# Fitting a helical minibinder to Cas2

How does a small protein grip a surface that is partly greasy and partly charged? This site on the bacterial CRISPR-associated protein Cas2 is mostly helical, with aromatic and aliphatic side chains lying among acidic, basic and hydroxyl-bearing ones. A binder has to cover the nonpolar groups while leaving the polar ones with partners or with water.

The target sequence is: MALYFLSYDLRNNRDYQKLYDELKSFGAIQVLESTWCFKRVNTSIAALRDYFKGFIDKDDGLLIDESVGWATYNSNNTPNNLP

The starting binder, 69 residues long with three helices, is: NNIHSPPLLQIYREMFEVKKQRFQASGSAHDRDLLRSHAARFARVLRENGDDKAARAVEQDAREVIAAQ

Computed backbone of the complex, before any changes:
């Protein structure tokens, strides 16, 4: 089980609800306004990037990071809140 | 030609099962549309990998689940 952070930069004036719904379906929780975290087994940062880029526009930004550690300040959630 | 990695295909498979189960539980038009959209994307990546048989199977599975509701 590895911990991942997903961060985005959404640059278009359109409905991104499908992205948020997909993150929720993944079991992800929102850490900051543009940053979510989740845990998975048997996956890669490249596969996660390729999957989630399908929910954003080509000029949007996406970062997938496999975490070796974390620290938060005044965040909505932390990875300790993951199921 | 193997453009899409096995870990990516696994994500698509797992989320396809989640979306089928969600629609089967709710019967809602929203969950039906999410299942259809996901099945289309999953089938497309399978075809891009040259696996037309698996792509047709995903499409048929989604149609049967939708029709059974």
């Amino acid at each position: 089980m590895a911990l991942y952070f997903l961060s985005y930069d959404l640059r278009n004036n359109r409905d991104y609800q499908k992205l948020y719904d997909e993150l929720k379906s993944f079991g992800a929780i929102q850490v900051l306004e543009s940053t979510w975290c989740f845990k998975r087994v048997n996956t890669s940062i490249a596969a996660l990037r390729d999957y989630f880029k399908g929910f954003i526009d080509k000029d949007d930004g996406l970062l997938i990071d496999e975490s070796v550690g974390w620290a938060t300040y005044n965040s909505n959630n932390t990875p300790n809140n993951l199921p | 030609n193997n453009i899409h990695s096995p870990p990516l295909l696994q994500i698509y498979r797992e989320m396809f099962e989640v979306k089928k189960q969600r629609f089967q539980a709710s019967g809602s038009a929203h969950d039906r549309d999410l299942l259809r959209s996901h099945a289309a994307r999953f089938a497309r990546v399978l075809r891009e990998n040259g696996d037309d048989k698996a792509a047709r199977a995903v499409e048929q599975d989604a149609r049967e689940v939708i029709a059974a509701q």

Every structure and outcome here is computed, with binding judged from modelled complexes and never measured. Each trial edits the best design so far, called the parent sequence.

## Trial 1: H38F and R44Q

Binder His38, on helix 2, rests against target Tyr51, while binder Arg44 has no lasting contact. Do H38F and R44Q help or harm predicted binding? Neither, really, so the parent sequence stays. Phe38 meets the same tyrosine, which suggests that either ring can supply this contact.

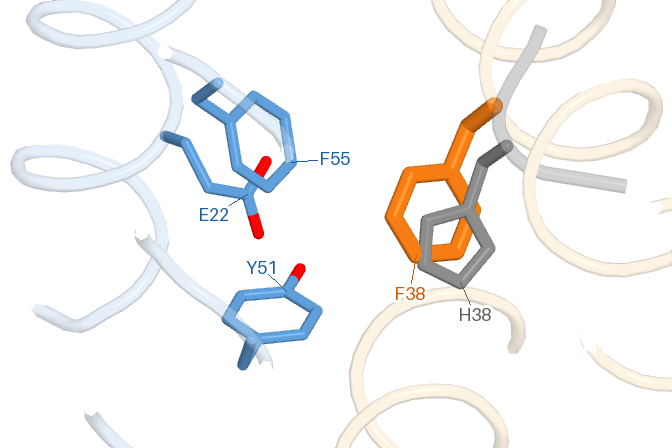
H38F near target Glu22, Tyr51 and Phe55, with the old side chain gray, the new one orange and target residues blue. Dashes in these pictures mark polar contacts in a single prediction; the text counts only contacts that most of the models share.

## Trial 2: P7H and I11Y

On binder helix 1, Pro7 grazes target Ser44 and Ala47, and Ile11 nestles among target Phe26, Ala47, Leu48 and Tyr51. What verdict would you give P7H with I11Y? Strongly unfavourable: predicted binding falls, and no reliable bound arrangement emerges. Tyrosine may be too bulky and polar for that nonpolar hollow, though P7H could share the blame.

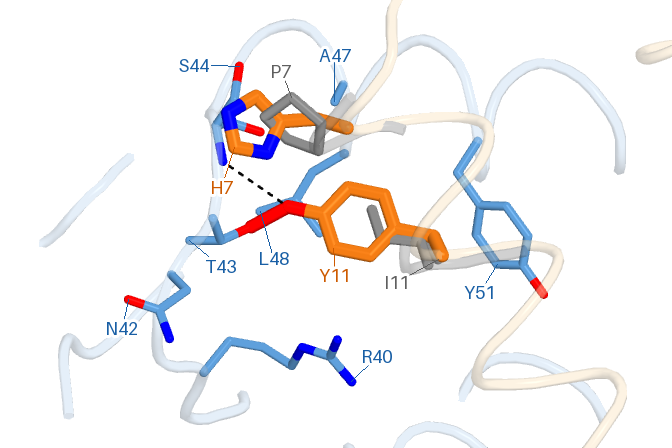
I11Y and P7H beside target Ser44, Ala47, Leu48 and Tyr51.

## Trial 3: E14L, M15L and H38E

Binder Glu14 forms a salt bridge with target Arg40. Binder Met15 lies against target Ser25, Phe26 and Tyr51, and binder His38 shares that tyrosine. Do E14L, M15L and H38E help or hurt? They hurt badly in the prediction, leaving the binder's placement uncertain. Leucine cannot keep the salt bridge, and glutamate puts a charge where a ring sat. Either change might be costly, but neither is isolated.

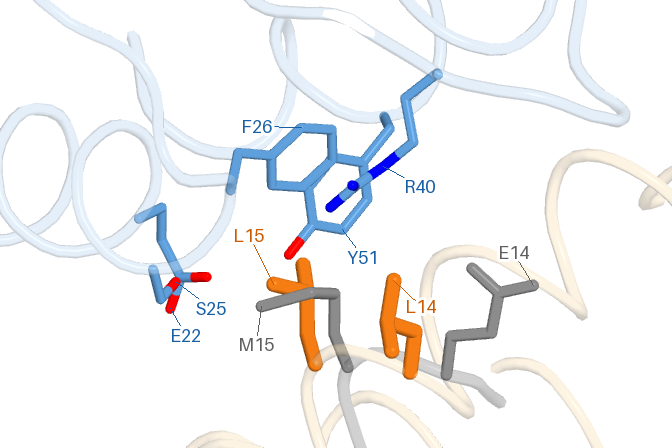
M15L and E14L with target Ser25, Phe26, Arg40 and Tyr51.

## Trial 4: P7E and M15S

Binder Pro7 skims target Ser44 and Ala47, while binder Met15 spans target Ser25, Phe26 and Tyr51. What would you expect from P7E and M15S? Expect roughly unchanged binding, so neither edit is kept.

Glu7 touches as lightly as proline, and Ser15 hydrogen-bonds to target Tyr51. Binder Ile11 gains contact with target Arg40, while binder Arg22 loses its hydrogen bond to target Ser25. The gains and losses may cancel.

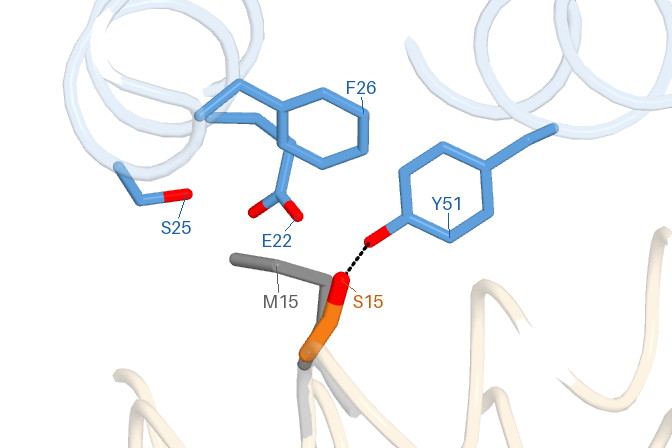
M15S among target Glu22, Ser25, Phe26 and Tyr51.

## Trial 5: Y12M and D61E

Binder Tyr12, on helix 1, leans on target Tyr51, and binder Asp61, on helix 3, has no stable partner on the target. Do Y12M and D61E help or harm? They help predicted binding, and both enter the parent sequence.

Met12 keeps the tyrosine contact. Binder Arg41 leaves target Phe55 to lie against target Tyr51 and hydrogen-bond to the target backbone at Asp50 and Tyr51. That rearrangement may explain the gain, but neither edit can claim it alone.

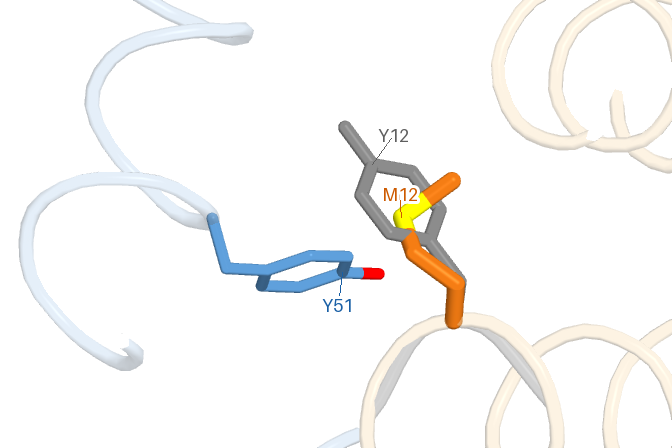
Y12M next to target Tyr51.

## Trial 6: I11Y and M15F

Binder Ile11 and Met15, a helical turn apart, both contact target Phe26 and Tyr51. How would you judge I11Y with M15F? Very unfavourable: modelled binding drops, with no dependable complex to inspect. Two added rings plausibly crowd a patch that accommodates slimmer side chains.

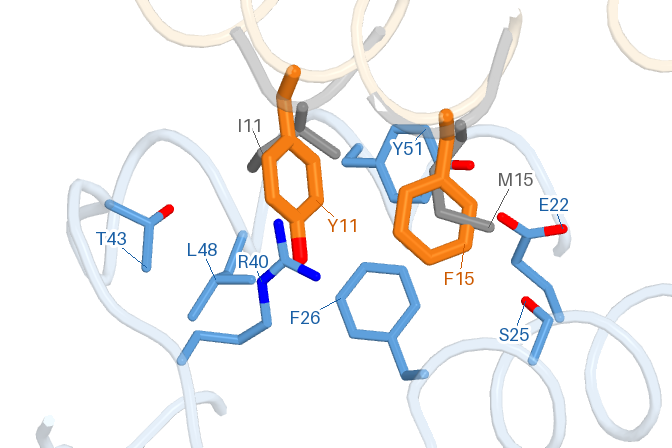
I11Y and M15F near target Ser25, Phe26, Leu48 and Tyr51.

## Trial 7: L8N and I11L

Binder Leu8 covers target Asp50 and Tyr51, next to the hollow that binder Ile11 fills. Do L8N and I11L help or hurt? They hurt predicted binding severely, and the binder finds no convincing position. Asparagine replaces nonpolar surface with a polar amide, while leucine branches at a different carbon from isoleucine. Polarity, shape or both could be responsible.

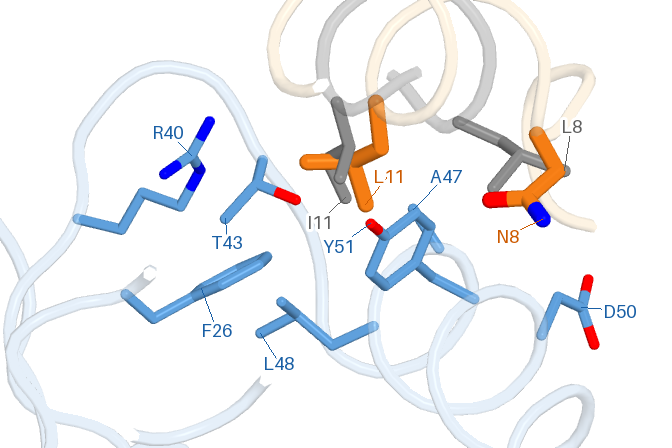
I11L and L8N with target Phe26, Ala47, Leu48, Asp50 and Tyr51.

## Trial 8: I11F and R22N

Binder Ile11 occupies the nonpolar hollow, and binder Arg22, farther along helix 1, hydrogen-bonds to target Ser25. What should follow from I11F and R22N? Expect much weaker binding.

Phe11 reaches target Arg40 and Thr43 but gives up target Ala47, and Asn22 makes no lasting contact. Binder Met15 loses target Ser25, and binder Arg41 trades its backbone hydrogen bonds for target Phe55. The larger ring may displace the helix, and asparagine is probably too short to replace arginine.

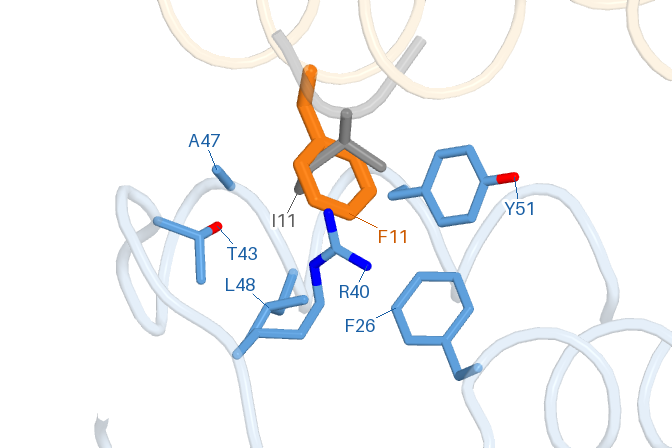
I11F among target Phe26, Arg40, Thr43, Ala47, Leu48 and Tyr51.

## Trial 9: P7F and I11F

Binder Pro7 brushes target Thr43, Ser44 and Ala47, beside binder Ile11 in its hollow. Do P7F and I11F help or harm? They greatly harm predicted binding, and no trustworthy arrangement results. Every replacement of Ile11 has accompanied a large loss, which suggests a tight shape requirement, although each has come with a second edit.

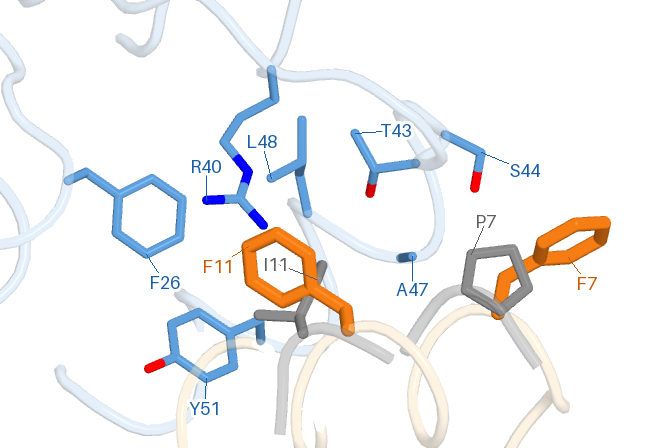
I11F and P7F near target Phe26, Thr43, Ser44, Ala47 and Tyr51.

## Trial 10: L8V, M12Y and H38F

Binder Leu8, Met12 and His38 all press on target Tyr51, and Leu8 also meets target Asp50. What is your verdict on L8V, M12Y and H38F? Favourable: predicted binding rises, and this becomes the parent sequence.

Val8 sits against target Ala47, the restored Tyr12 meets target Tyr51, and Phe38 only skims target Glu22, Tyr51 and Phe55. New hydrogen bonds join binder Lys19 to target Ser25 and binder Arg22 to that serine's backbone. Binder Arg41 switches its backbone bonding to target Gly54, and binder Met15 leaves target Tyr51. The smaller valine may let the binder settle differently, though the credit belongs to the combination.

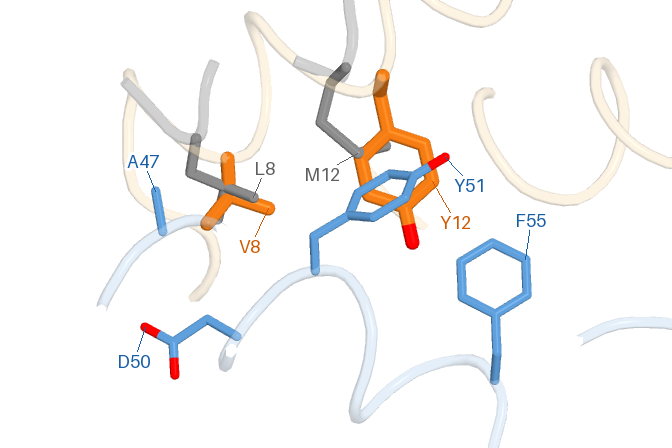
L8V and M12Y beside target Ala47, Asp50, Tyr51 and Phe55.

## Trial 11: V8L, H30R and F38H

Binder Val8 contacts target Ala47, binder His30 has no steady partner, and binder Phe38 grazes target Glu22, Tyr51 and Phe55. Do V8L, H30R and F38H help or hurt? They hurt modelled binding and are dropped.

Leu8 and His38 resume their earlier contacts, and Arg30 forms a salt bridge with target Asp21. However, the recently gained hydrogen bonds to target Ser25 disappear. The added charge pair apparently cannot offset the other changes.

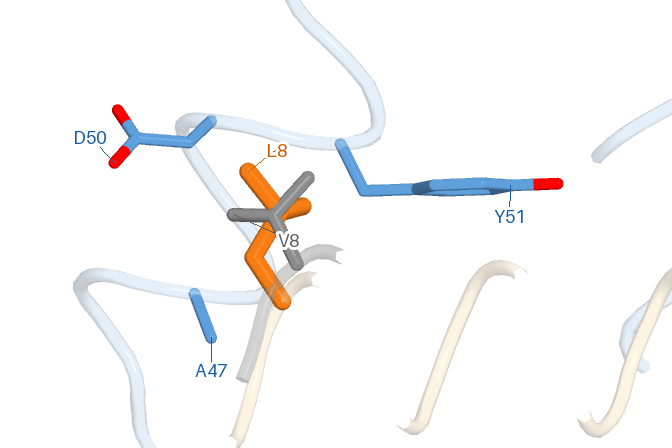
V8L with target Ala47, Asp50 and Tyr51.

## Trial 12: K19N and F38Y

Binder Lys19 forms a salt bridge with target Glu22 and a hydrogen bond with target Ser25, while binder Phe38 lightly touches that glutamate and the nearby rings. What would you expect of K19N with F38Y? Expect far weaker binding.

Asn19 loses both partners. Tyr38 hydrogen-bonds to target Glu22, and binder Arg41 pairs with the same acid, but binder Arg22 lets go of target Ser25 entirely. The new bonds from helix 2 seem a poor substitute for those from helix 1.

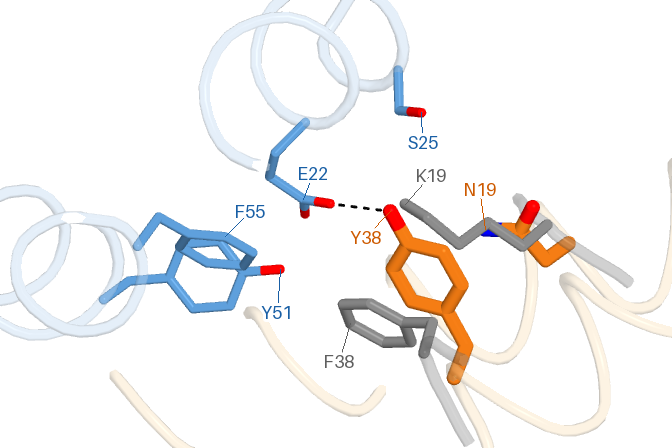
F38Y and K19N near target Glu22, Ser25, Tyr51 and Phe55.

## Trial 13: Y12W and R41I

Binder Tyr12 touches target Tyr51. Binder Arg41 lies on target Phe55 and bonds to the backbone of target Gly54, despite the nearby positive charge of target Lys18. Do Y12W and R41I help or harm? They harm predicted binding considerably.

Trp12 spans target Tyr51 and Phe55, but Ile41 merely grazes target Lys18. Arginine's reach and hydrogen bond are probably worth more than relief from the charge repulsion, though the tryptophan may also cost something.

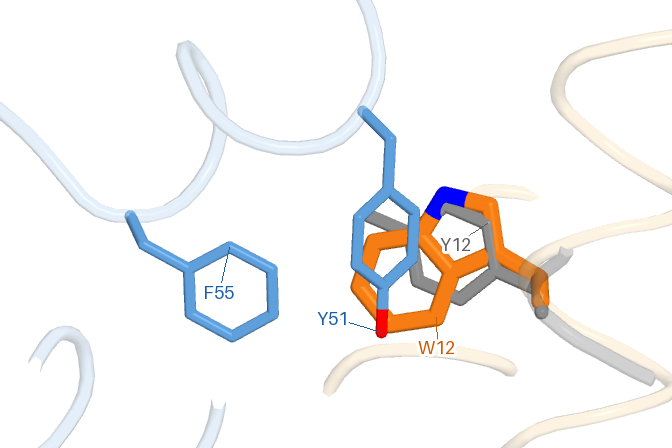
Y12W beside target Tyr51 and Phe55.

## Trial 14: P7E, R36Q and I66L

Binder Pro7 just reaches target Ala47, and binder Arg36 and Ile66 make no persistent contact. How would you rate P7E, R36Q and I66L? Neutral: predicted binding is flat, and the parent sequence stands. Glu7 rests on target Ala47 and hydrogen-bonds to the side chain and backbone of target Ser44. Such bonds at an interface's edge may do little more than replace bonds to water.

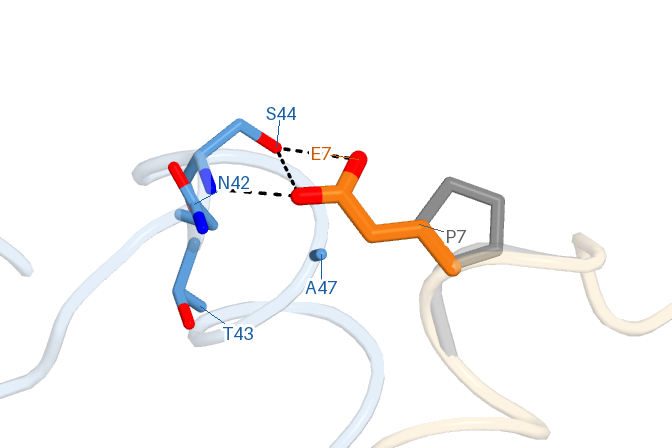
P7E with target Asn42, Thr43, Ser44 and Ala47.

## Trial 15: P7M and Y12V

Binder Pro7 brushes target Ala47, and binder Tyr12 leans on target Tyr51. Do P7M and Y12V help or hurt? They hurt computed binding sharply.

Met7 meets target Thr43 and Ser44, and Val12 still touches target Tyr51, but binder Arg22 loses its packing and backbone bond at target Ser25. A short, branched side chain at position 12 may support the interface less well than tyrosine or methionine, or Met7 may shift the helix.

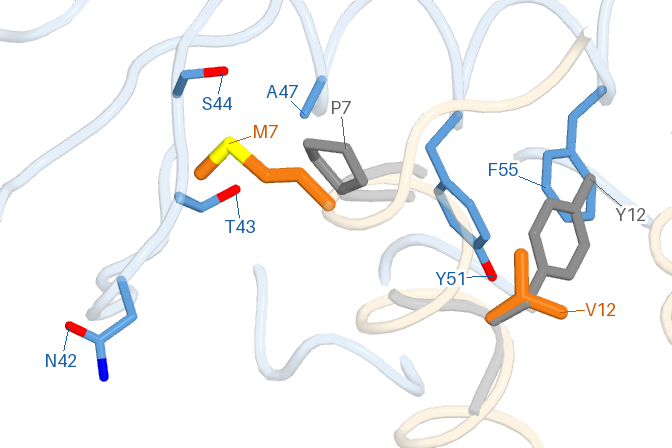
P7M and Y12V near target Thr43, Ser44, Ala47 and Tyr51.

## Trial 16: V8L and R41P

Binder Val8 sits on target Ala47, and binder Arg41 engages target Gly54 and Phe55. What do you anticipate from V8L and R41P? Expect much weaker binding.

Leu8 returns to target Asp50 and Tyr51, and binder Met15 and Phe38 also close on that tyrosine. Pro41 holds no steady contact and may distort helix 2. The same hydrogen bonds to target Ser25 vanish as in trial 11, hinting that they depend on the smaller residue at binder position 8.

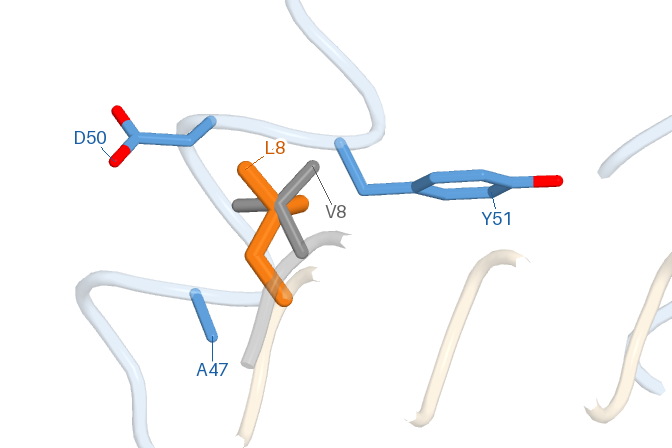
V8L beside target Ala47, Asp50 and Tyr51.

## Trial 17: A40P and F42Y

Binder Ala40 and Phe42 flank Arg41 on helix 2, and neither has a lasting target contact. Do A40P and F42Y help or harm? They help in the prediction, and both join the parent sequence.

Neither new residue engages the target, and binder Arg22 loses its hydrogen bond to the side chain of target Ser25. The contacts do not explain this gain, and since proline usually disrupts helices, it makes a poor general rule.

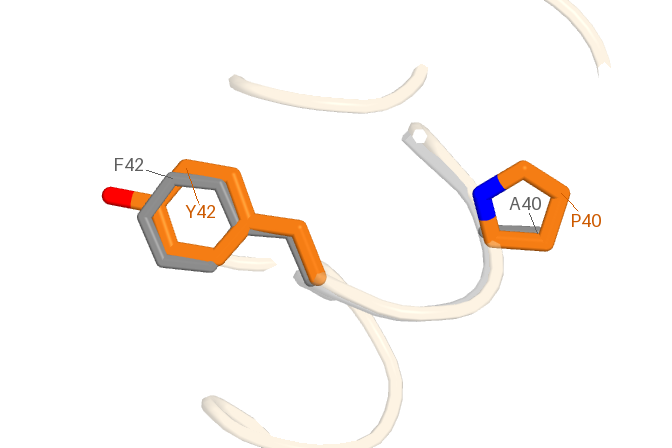
A40P and F42Y, with no target residue close enough to draw.

## Trial 18: Y12W and L34F

Binder Tyr12 meets target Tyr51, and binder Leu34, on helix 2, lies against target Asp21. What verdict fits Y12W with L34F? Unfavourable: predicted binding goes down. Both contacts survive, while Trp12 adds target Phe55 and Phe34 adds target Ser25. The larger rings may touch more while fitting less comfortably, but the contacts alone show no cause.

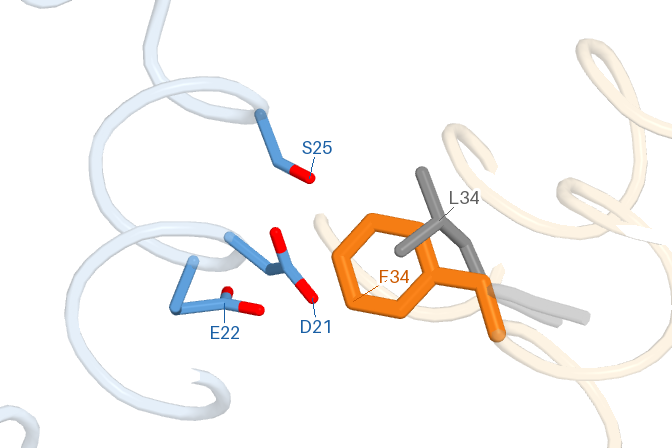
L34F near target Asp21, Glu22 and Ser25.

## Trial 19: L34N and R41F

Binder Leu34 rests on target Asp21, while binder Arg41 covers target Phe55 and bonds to the backbone of target Gly54. Do L34N and R41F help or hurt? They hurt predicted binding greatly.

Asn34 scarcely reaches the aspartate. Phe41 lies against target Gly54 and Phe55, but its ring cannot donate the hydrogen bond. Isoleucine and proline also lack that ability, so the bond probably matters, although no trial changes position 41 alone.

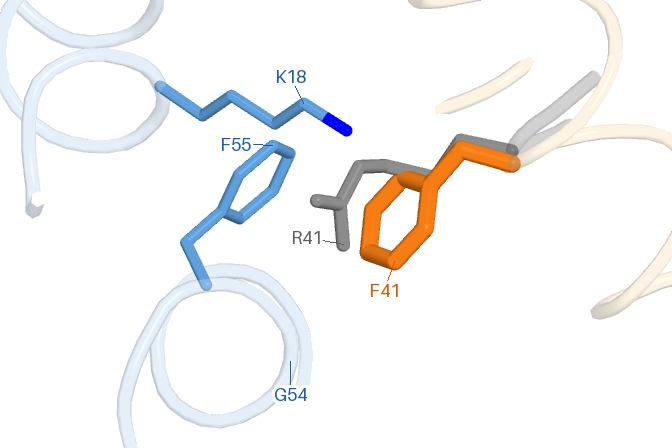
R41F with target Lys18, Gly54 and Phe55.

## What this target wants

The best design comes from trial 17 and is predicted to bind far better than the start, with a confidently modelled interface. It carries L8V, H38F, A40P, F42Y and D61E.

Its sequence is: NNIHSPPVLQIYREMFEVKKQRFQASGSAHDRDLLRSFAPRYARVLRENGDDKAARAVEQEAREVIAAQ

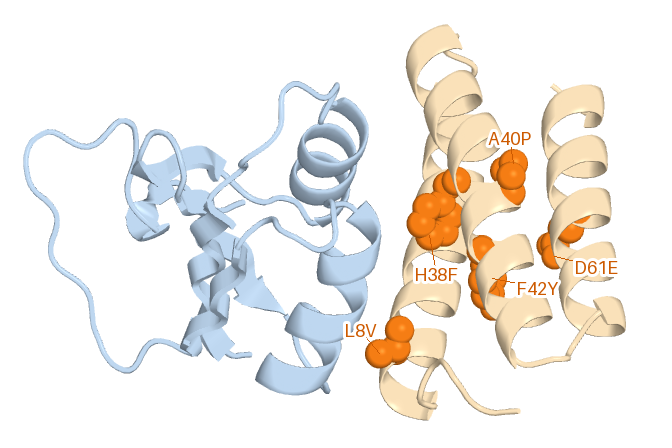
The final complex, with the target pale blue, the binder pale orange and side chains that differ from the start as orange spheres.

The predictions favour a closely fitted nonpolar centre on binder helix 1. Isoleucine at position 11 sits among target Phe26, Ala47, Leu48 and Tyr51. Around it, a compact valine at 8 meets target Ala47, and tyrosine or methionine at 12 meets target Tyr51. Methionine at 15 covers target Ser25 and Phe26, although serine appears tolerable there.

Outside that centre, they favour long, charged side chains. Binder Glu14 pairs with target Arg40, binder Lys19 pairs with target Glu22, and binder Arg22 and Arg41 reach the target backbone at Ser25 and Gly54. Binder Leu34 adds packing against target Asp21.

Because the edits come in groups, advice on any single position is an inference. The predictions argue against aromatic rings at binder position 11, tryptophan or valine at 12, and giving up the basic residues at 19, 22 and 41. They also favour preserving the central fit and its surrounding polar bonds over collecting extra contacts at the edge.